Reading an antibody interface on an archaeal DUF5655 domain

The most distinctive feature of this site is a single acidic side chain, an aspartate in a loop of the target, which two arginines approach from different chains of an antibody. Around it lie greasy strand residues and a short polar loop. The target is a DUF5655 domain-containing protein from Archaea, and the binder is an antibody Fv, a heavy and a light variable domain. Structures and outcomes alike are computed, not measured: how each sequence change fares is inferred from how a structure prediction model rates the interface. Whether any of these antibodies really binds is unknown.

Target sequence: MGKFGEGVRTSPTDTYLSILKGGKKFAVVQATSNRLDIGIKLKGVPAKGRFEDSGPWKGMVTHRVRISDPKQIDAELFTWLKQAYDKA

Starting antibody, heavy chain then light chain: VH: QVQLQQSGPELVKPGASVKISCKASGYFLWFHWLSWVKQRPGEGPEWIGRIFTLFDVKSSTGKFKDKATLTADKSSNTAYIHLSSLTSEDSAVYFCARSSGDYGFDYWGQGTTLTVSS VL: DIQMTQSPASLSASVGEAVTITCRLSENVDDYLAWYQQKQGKSPQLLVYRASNLFEGVPSRFSGSGSGTQFSLKINSLQPEDFGTYYCQHRKDNPTTFGGGTKLEIK

Folding the sequences together gives this model.
């Protein structure tokens, strides 16, 4: 789990993890006190359902997916991450 | 109720290795950053490094890169710090702490005293 | 690394007094600064996060302020349980570091 393709690197800080392809950020991960937030940079895709507007991370990413249960790490999430990786 | 319970005190000789455990209860360890902190008597805390097991991500300061290895076991909800080639400089209290992106180091283990003496 | 200086290094005060502890940093950390209380023989306990927000369960006599390179922790109407050592921590960048501490003693 956690690998999306070639050239993927991580850049951790104390408050969040950046996920990059060739130096370009396409996702961020933040573990909050009660959930995991995944920010995804995918311009031009409207927010819908779990694929929310980025909220406080506007400018860094375009969308946010909130994960409160391990089962929510699913194929739909990987599809959004893969699309963001491909466009990076 | 979130708790971090660390293994007991260690008395070891120079050159030995030690593994300190930090068992989490009340939350899934692999969904959060877990940090390790060293504190010598009379000194402030010193951050060693962190692990985020879900994405197999680890980072540490250069000072501890060859001294400390951070691991975790999902099935036991337990994190570990392995300290190698021990010297008297490694004598300290070692804490594990949960790092949340929104708060800080919000829950700490009780600390594990390591004494390195000949 | 971002250097942090806490002042004063130690402080004596009486119950009921107000005290202020300062943390100065060599670089701008925005509001990514936390404060901890540590009693002797115990682990640190989070008091304040993001410069000015009280962690759950922390009494309202504690308050944090500041941004950028200078931050303060104020304790109004000091209580017996407030004596101990206080540490600031920046969380802006790698590595996260702690201040050297301020020891608050009863007069």

Residues are numbered sequentially along each chain, not by an antibody scheme. The aspartate is target Asp14. In the starting model, heavy Arg50 and light Arg91 both form salt bridges with it, and light Thr96 sits against it. Heavy Phe52, Phe55 and Val57, in the second heavy loop, cover the target's greasy strand residues, including Leu17 and Val29. In the first heavy loop, Phe31 rests on target Asp69, Pro70 and Ile73, Trp33 on Pro12 and Leu17, and His32 reaches the backbone of Thr32. In the third heavy loop, Gly101 uses its own backbone to hydrogen-bond Gln30 and Ala31, while Asp102 bonds to Ser33. Each mutant below is compared with the incumbent, the best design so far.

The first mutant combines three heavy-chain swaps: L54D, S100T and F105L. Predicted affinity falls, and the incumbent stays. Leu54 lies against target Ile73, while Ser100 and Phe105 make only slight contact, near Thr32 and Asp14 respectively. The model gives no dependable placement for the new side chains. A charged aspartate probably suits greasy Ile73 less well than leucine does, but the three effects can't be separated.

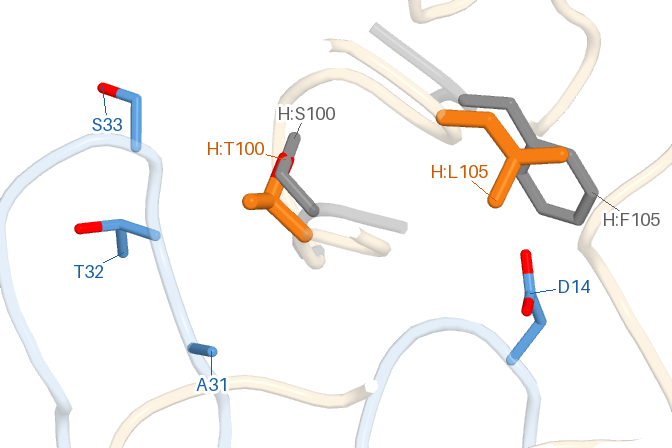
Heavy S100T and F105L near target Asp14, Ala31, Thr32 and Ser33, with the old side chains in gray, the new ones in orange and the target's residues in blue. Each close-up shows one of several predicted models, with close polar atoms joined by dashes; the discussion ignores those that don't recur across predictions.

Next come heavy R50Y and G101F together. This mutant is predicted to bind worse, so neither swap is kept. Arg50 holds Asp14 through a salt bridge, and Gly101 makes backbone hydrogen bonds to Gln30 and Ala31. Neither replacement is placed reliably. Tyrosine has no positive charge to offer Asp14, which likely matters, though the bulky phenylalanine arrives at the same time.

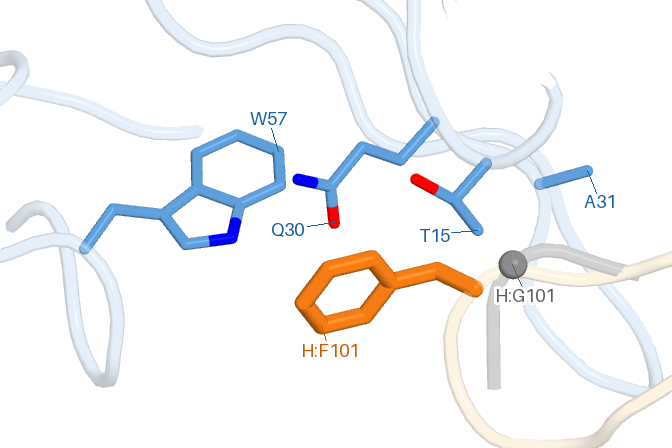
Heavy G101F beside target Gln30 and Ala31, with Thr15 and Trp57 also drawn.

Heavy F52M and G101D follow. Again the prediction is worse, and the incumbent is unchanged. Phe52 covers target Val29 and Leu36, and Gly101 is the backbone-bonding residue just described. The new contacts can't be read with confidence. One plausible inference is that any side chain at 101 adds bulk where glycine has none; the share due to methionine is unknown.

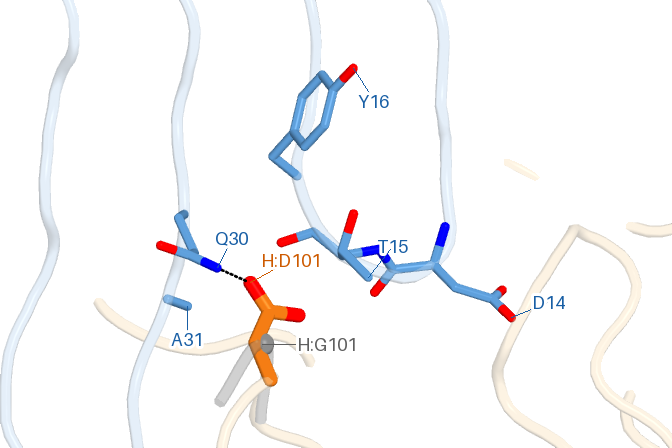
Heavy G101D near target Gln30 and Ala31, with Asp14, Thr15 and Tyr16 also drawn.

Attention moves to the light chain with R91Q and T96Y, both in its third loop. Predicted affinity falls, and both swaps are dropped. Arg91 pairs with Asp14 by charge, hydrogen-bonds its backbone and also touches Thr15; Thr96 sits on Asp14 too. The model is unsure where the replacements go. Glutamine is polar but neutral, so the loss of charge opposite Asp14 is a likely contributor.

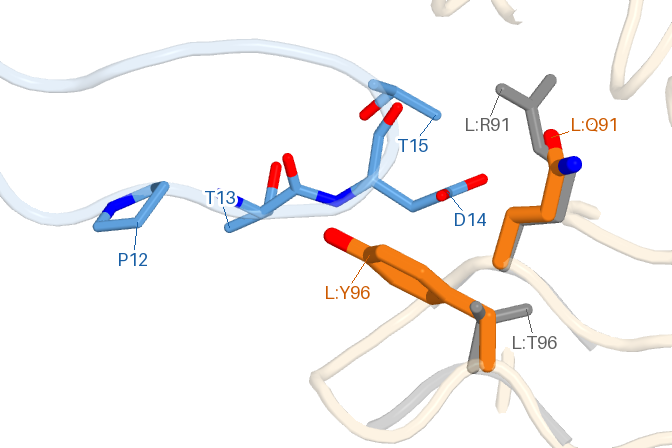
Light R91Q and T96Y, laid onto the earlier design's pose, near target Pro12, Thr13, Asp14 and Thr15.

Arg91 changes again in the mutant carrying heavy R98Y and light R91T. It, too, is predicted to bind worse than the incumbent, which remains in place. Heavy Arg98 only grazes target Ser33, whereas light Arg91 has the full set of Asp14 contacts. No trustworthy position emerges for either new residue. Threonine is shorter than arginine and uncharged, which fits the same charge-based inference, although R98Y may contribute.

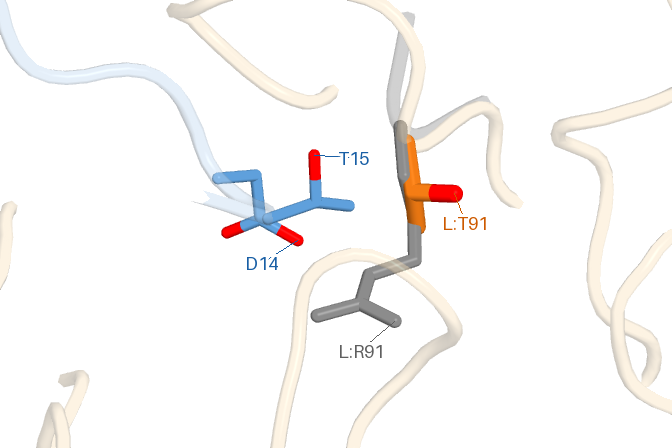
Light R91T, laid onto the earlier design's pose, beside target Asp14 and Thr15.

Heavy F31L is paired with light T96R. The outcome is another predicted loss, and the incumbent stands. Phe31 rests on Asp69, Pro70 and Ile73 at one edge of the site, while Thr96 touches Asp14 at another. Neither new side chain has a clear modelled position. Leucine is smaller than phenylalanine and may fill less of the Phe31 site, but an added arginine near Asp14 doesn't obviously explain a loss.

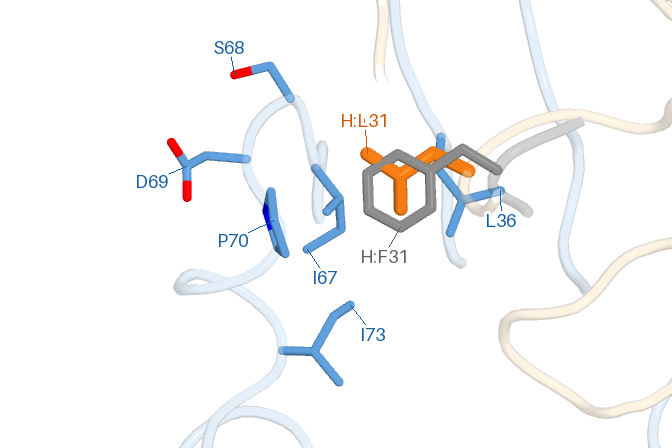
Heavy F31L near target Leu36, Ile67, Ser68, Asp69, Pro70 and Ile73.

Three heavy swaps come next: L54R, F55G and S99G. Predicted binding is worse, and none is adopted. Leu54 contacts Ile73, Phe55 covers Leu17 and Val29, and Ser99 is only marginally in touch with Asp14. The replacements can't be located with confidence. Glycine has no side chain with which to replace Phe55's greasy cover, a reasonable suspect in a mutant that also puts charge near Ile73.

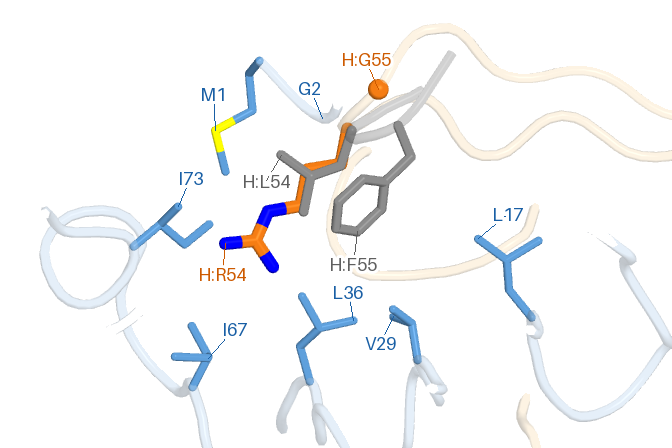
Heavy L54R and F55G, laid onto the earlier design's pose, near target Leu17, Val29, Leu36 and Ile73, with Met1, Gly2 and Ile67 also drawn.

Heavy W30Q and S100T are tried together. This mutant is predicted to bind better and becomes the incumbent, with both swaps carried forward. Trp30 had no steady contact; Gln30 now makes a marginal one with target Pro70. Thr100 settles against Thr32, where Ser100 only brushed the loop. Phe31 also gains Ser68, Phe55 gains Ile19 and light Tyr32 gains Thr15, although heavy Asp102 loses some contacts with Thr32 and Ser33. Threonine's extra methyl group may help it reach Thr32, but the gain belongs to the pair. S100T also featured in the first, weaker mutant, so its company matters.

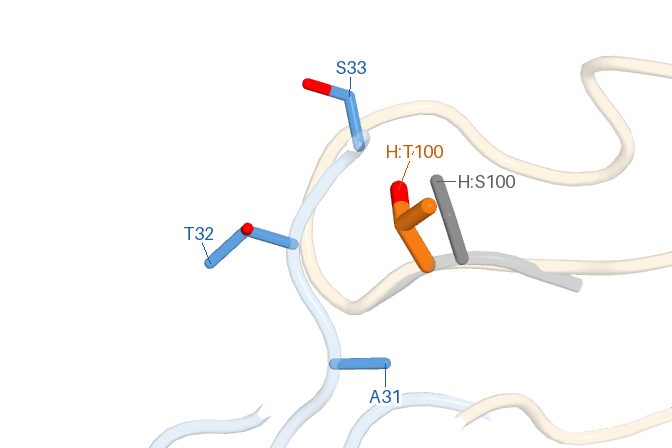
Heavy S100T beside target Ala31, Thr32 and Ser33.

Heavy H32L and V57F are then made on this new background. Predicted affinity drops sharply, and the incumbent is retained. His32 sits on Ala31 and hydrogen-bonds the backbone of Thr32; Val57 nestles among Thr10, Pro12 and Leu17. The new arrangement is unclear. Leucine can't make histidine's side-chain hydrogen bond, a probable part of the loss, while the larger phenylalanine is a second, unseparated change.

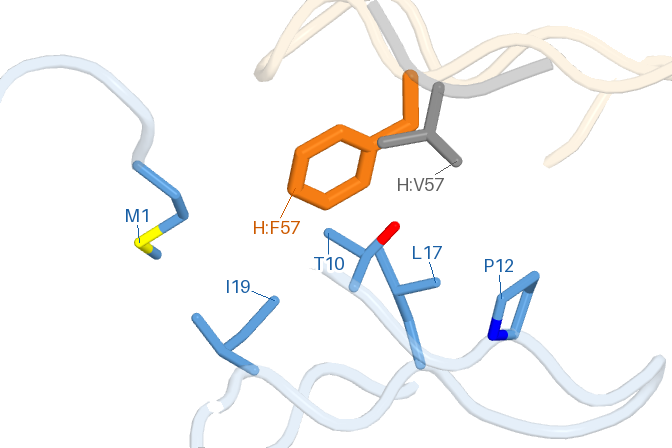
Heavy V57F near target Thr10, Pro12 and Leu17, with Met1 and Ile19 also drawn.

The next mutant has heavy L54W and G101N. It is predicted to be worse, leaving the incumbent untouched. Leu54 still contacts Ile73, and Gly101 still shares a backbone-to-backbone hydrogen bond with Ala31. The model doesn't resolve what replaces these contacts. Asparagine brings a side chain to the glycine position, so crowding is again possible, but tryptophan's added size could matter as well.

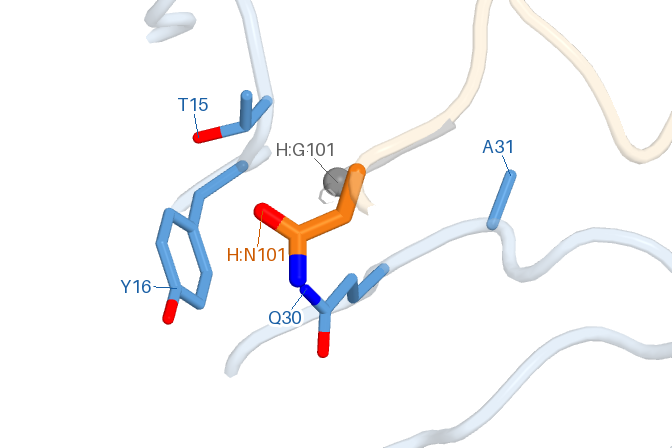
Heavy G101N near target Gln30 and Ala31, with Thr15 and Tyr16 also drawn.

Heavy F31M, F52Y and T100I form another triple swap. The model predicts weaker binding, so the incumbent holds. Here the new contacts are visible. Met31 keeps Leu36, Ile67 and Ser68 but loses Asp69, Pro70 and Ile73. Tyr52 has no steady contact, whereas Phe52 met Leu17, Val29 and Leu36. Ile100 keeps Thr32 and adds Ser33. Tyrosine's polar hydroxyl may suit the greasy patch poorly, though the loss can't be assigned to one swap.

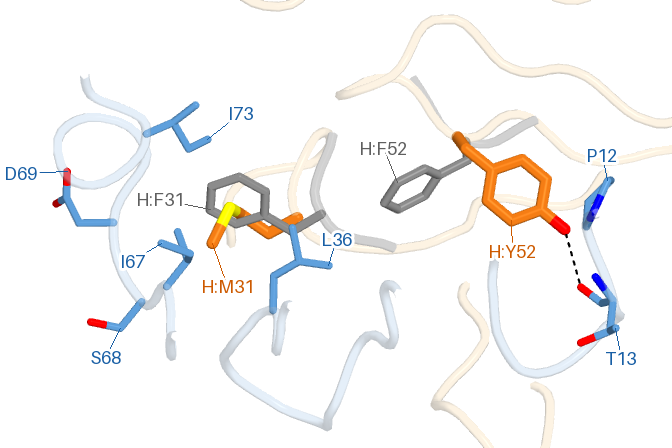
Heavy F31M and F52Y near target Leu36, Ile67, Ser68, Asp69 and Ile73, with Pro12 and Thr13 also drawn.

Heavy F31Y is joined by G101R. Predicted affinity falls steeply, and both are set aside. Phe31 lies across a broad surface running from Leu36 and Ile67 to Pro70 and Ile73; Gly101 keeps its backbone link to Ala31. Neither substitute has a reliable position. Arginine is the bulkiest side chain yet tried at 101, so crowding is a fair inference, but the contribution of tyrosine's hydroxyl stays open.

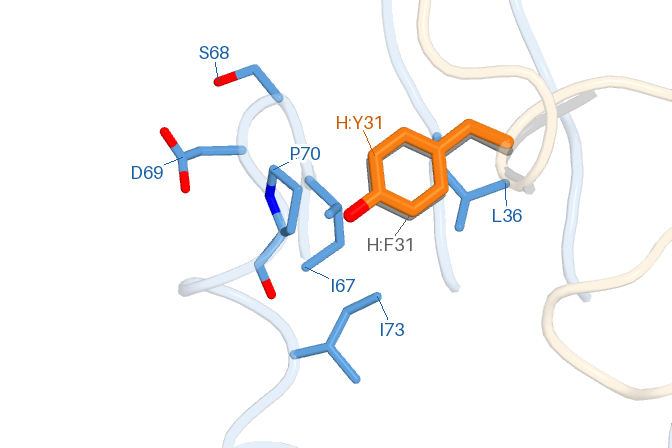
Heavy F31Y near target Leu36, Ile67, Ser68, Asp69, Pro70 and Ile73.

Two neighbors of Asp14 change in the mutant with heavy S99V and F105W. It is predicted to bind far better and becomes the incumbent, both swaps included. Ser99 and Phe105 made only glancing contact with Asp14. Val99 now sits firmly against it, and Trp105 both covers it and hydrogen-bonds to it. Arg50 shifts to Thr13, losing its salt bridge with Asp14, while Trp33 gains a hydrogen bond to Thr13's backbone. Tryptophan combines a large aromatic surface with hydrogen-bonding ability, which plausibly helps, but valine shares the credit.

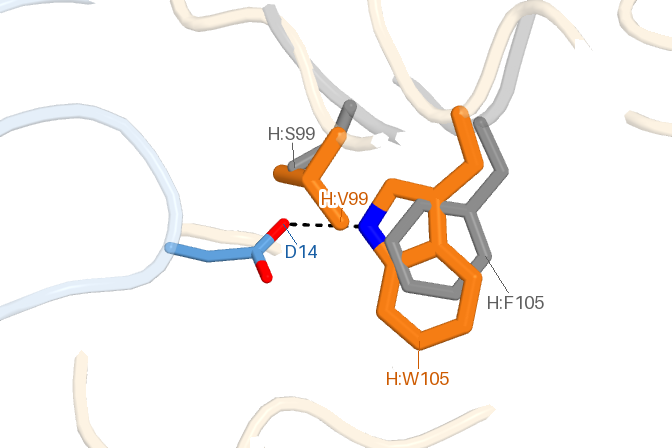
Heavy S99V and F105W around target Asp14.

Heavy W33P, F52Q and D102M are now swapped at once. The result is a plain predicted improvement, and all three join the incumbent. On paper much is lost: Trp33's contacts with Tyr16, Leu17, Val29 and Ala31, Phe52's greasy cover, and Asp102's hydrogen bond to the backbone of Ser33. The replacements touch the target only lightly. Meanwhile Gln30 reaches Ile73, Phe31 gains Arg35, and Arg50 hydrogen-bonds the backbone of Thr13. These modest gains don't clearly explain the improvement, and no single swap can claim it.

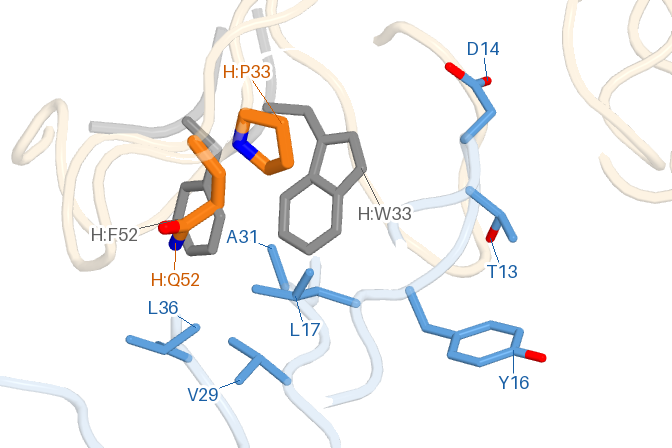
Heavy W33P and F52Q near target Thr13, Asp14, Tyr16, Leu17, Val29, Ala31 and Leu36.

Heavy F31R and P33I follow. Predicted affinity collapses relative to the incumbent, which is kept. Phe31 had covered Leu36, Ile67, Ser68, Asp69 and Pro70; Arg31 instead hovers loosely near the loop from Ala31 to Arg35. Ile33 is only marginally close to Thr13 and Asp14. A charged side chain is a poor substitute for phenylalanine's greasy surface, the likeliest reading, though P33I is not ruled out.

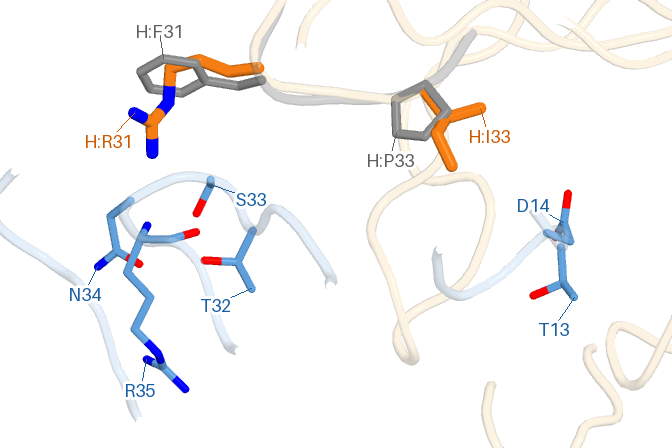
Heavy F31R and P33I, with the old binder laid onto the new pose, near target Thr13, Asp14, Thr32, Ser33, Asn34 and Arg35.

On the light chain, Y32W is combined with T96D. This is predicted to bind worse, and the incumbent remains. Trp32 keeps Tyr32's contact with Thr15, but Asp96 loses Thr96's contact with Asp14. Nearby light residues Asp93 and Pro95 pick up Asp14, yet heavy Arg50 no longer lies against it. Two negative charges near each other are probably unfavorable, although arginine at 96 fared no better in its own mixed mutant.

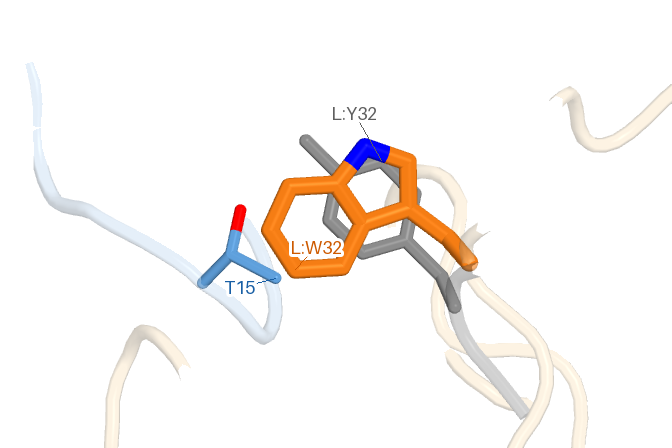
Light Y32W beside target Thr15.

Heavy R50Q and light T96H are tested together. Predicted affinity falls heavily, so neither survives. Arg50 has its salt bridge with Asp14 again, plus a hydrogen bond to Thr13's backbone; Thr96 rests on Asp14. Their replacements have no clear modelled contacts. Glutamine lacks arginine's positive charge, a likely cost here, with histidine's effect unknown.

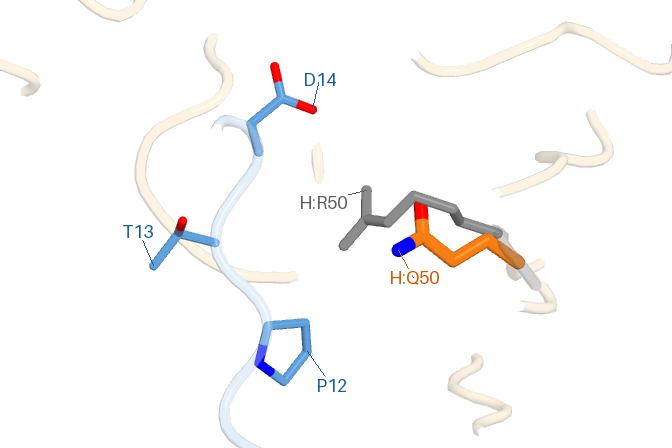
Heavy R50Q near target Pro12, Thr13 and Asp14.

Finally, heavy R50P is paired with Y103F. The mutant is predicted to be far worse, and the incumbent stands. Pro50 has no steady contact in place of Arg50's links to Thr13 and Asp14. Phe103 moves from Thr32 to Ser33, and Phe31 loses Arg35 and Leu36. Proline can supply neither charge nor a side-chain hydrogen bond, which probably accounts for much of the drop.

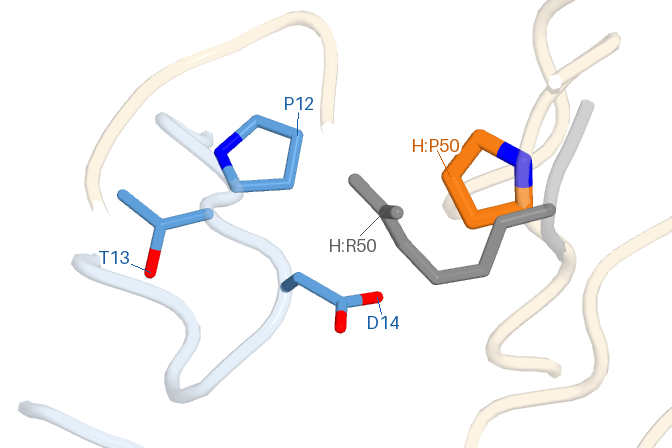
Heavy R50P near target Pro12, Thr13 and Asp14.

The overall best is therefore the mutant that added W33P, F52Q and D102M to the earlier W30Q, S100T, S99V and F105W. All seven swaps are in the heavy chain; the light chain is unchanged. Its predicted affinity is far above the start's.

Final antibody, heavy chain then light chain: VH: QVQLQQSGPELVKPGASVKISCKASGYFLQFHPLSWVKQRPGEGPEWIGRIQTLFDVKSSTGKFKDKATLTADKSSNTAYIHLSSLTSEDSAVYFCARVTGMYGWDYWGQGTTLTVSS VL: DIQMTQSPASLSASVGEAVTITCRLSENVDDYLAWYQQKQGKSPQLLVYRASNLFEGVPSRFSGSGSGTQFSLKINSLQPEDFGTYYCQHRKDNPTTFGGGTKLEIK

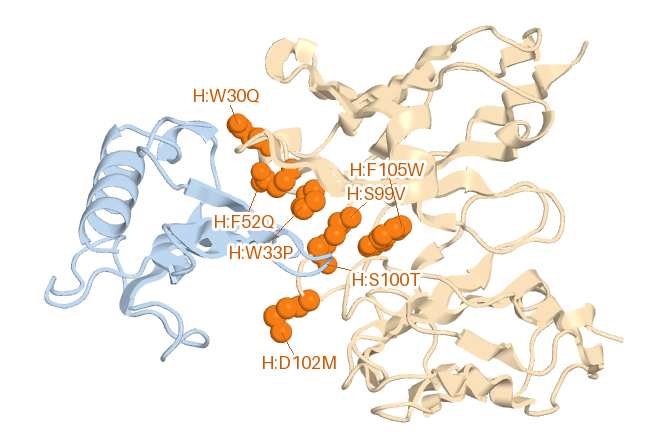
The whole final complex, with the target in pale blue, the binder in pale orange and the side chains that differ from the start as orange spheres.

What the predictions favor begins at target Asp14. They favor positive charge there from both chains: every mutant that removes heavy Arg50 or light Arg91 does worse, always alongside another swap. Heavy Val99 and Trp105 add contact around the same aspartate, and their joint arrival brings a large predicted gain. Light Thr96 is best left alone on present evidence, since tyrosine, arginine, aspartate and histidine all appear in losing mutants, without one clear reason.

The greasy surface favors phenylalanine at heavy 31, where leucine, methionine, tyrosine and arginine all accompany losses. Leu54, Phe55 and Val57 also look worth keeping, though each was tested only in company. Not every greasy contact is essential: the best design gives up those of Trp33 and Phe52, albeit as part of a triple swap.

Along the target's Ala31 to Ser33 loop, the predictions favor a small residue at heavy 101, because every side chain tried there accompanies a loss. They also favor histidine at 32 for its hydrogen bond, and threonine at 100 in the right background. The things to avoid are losing positive charge opposite Asp14, putting charge on the greasy patch, and crowding the glycine. Because every mutant combined swaps, these remain well-supported suspicions, and single swaps would be the way to test them.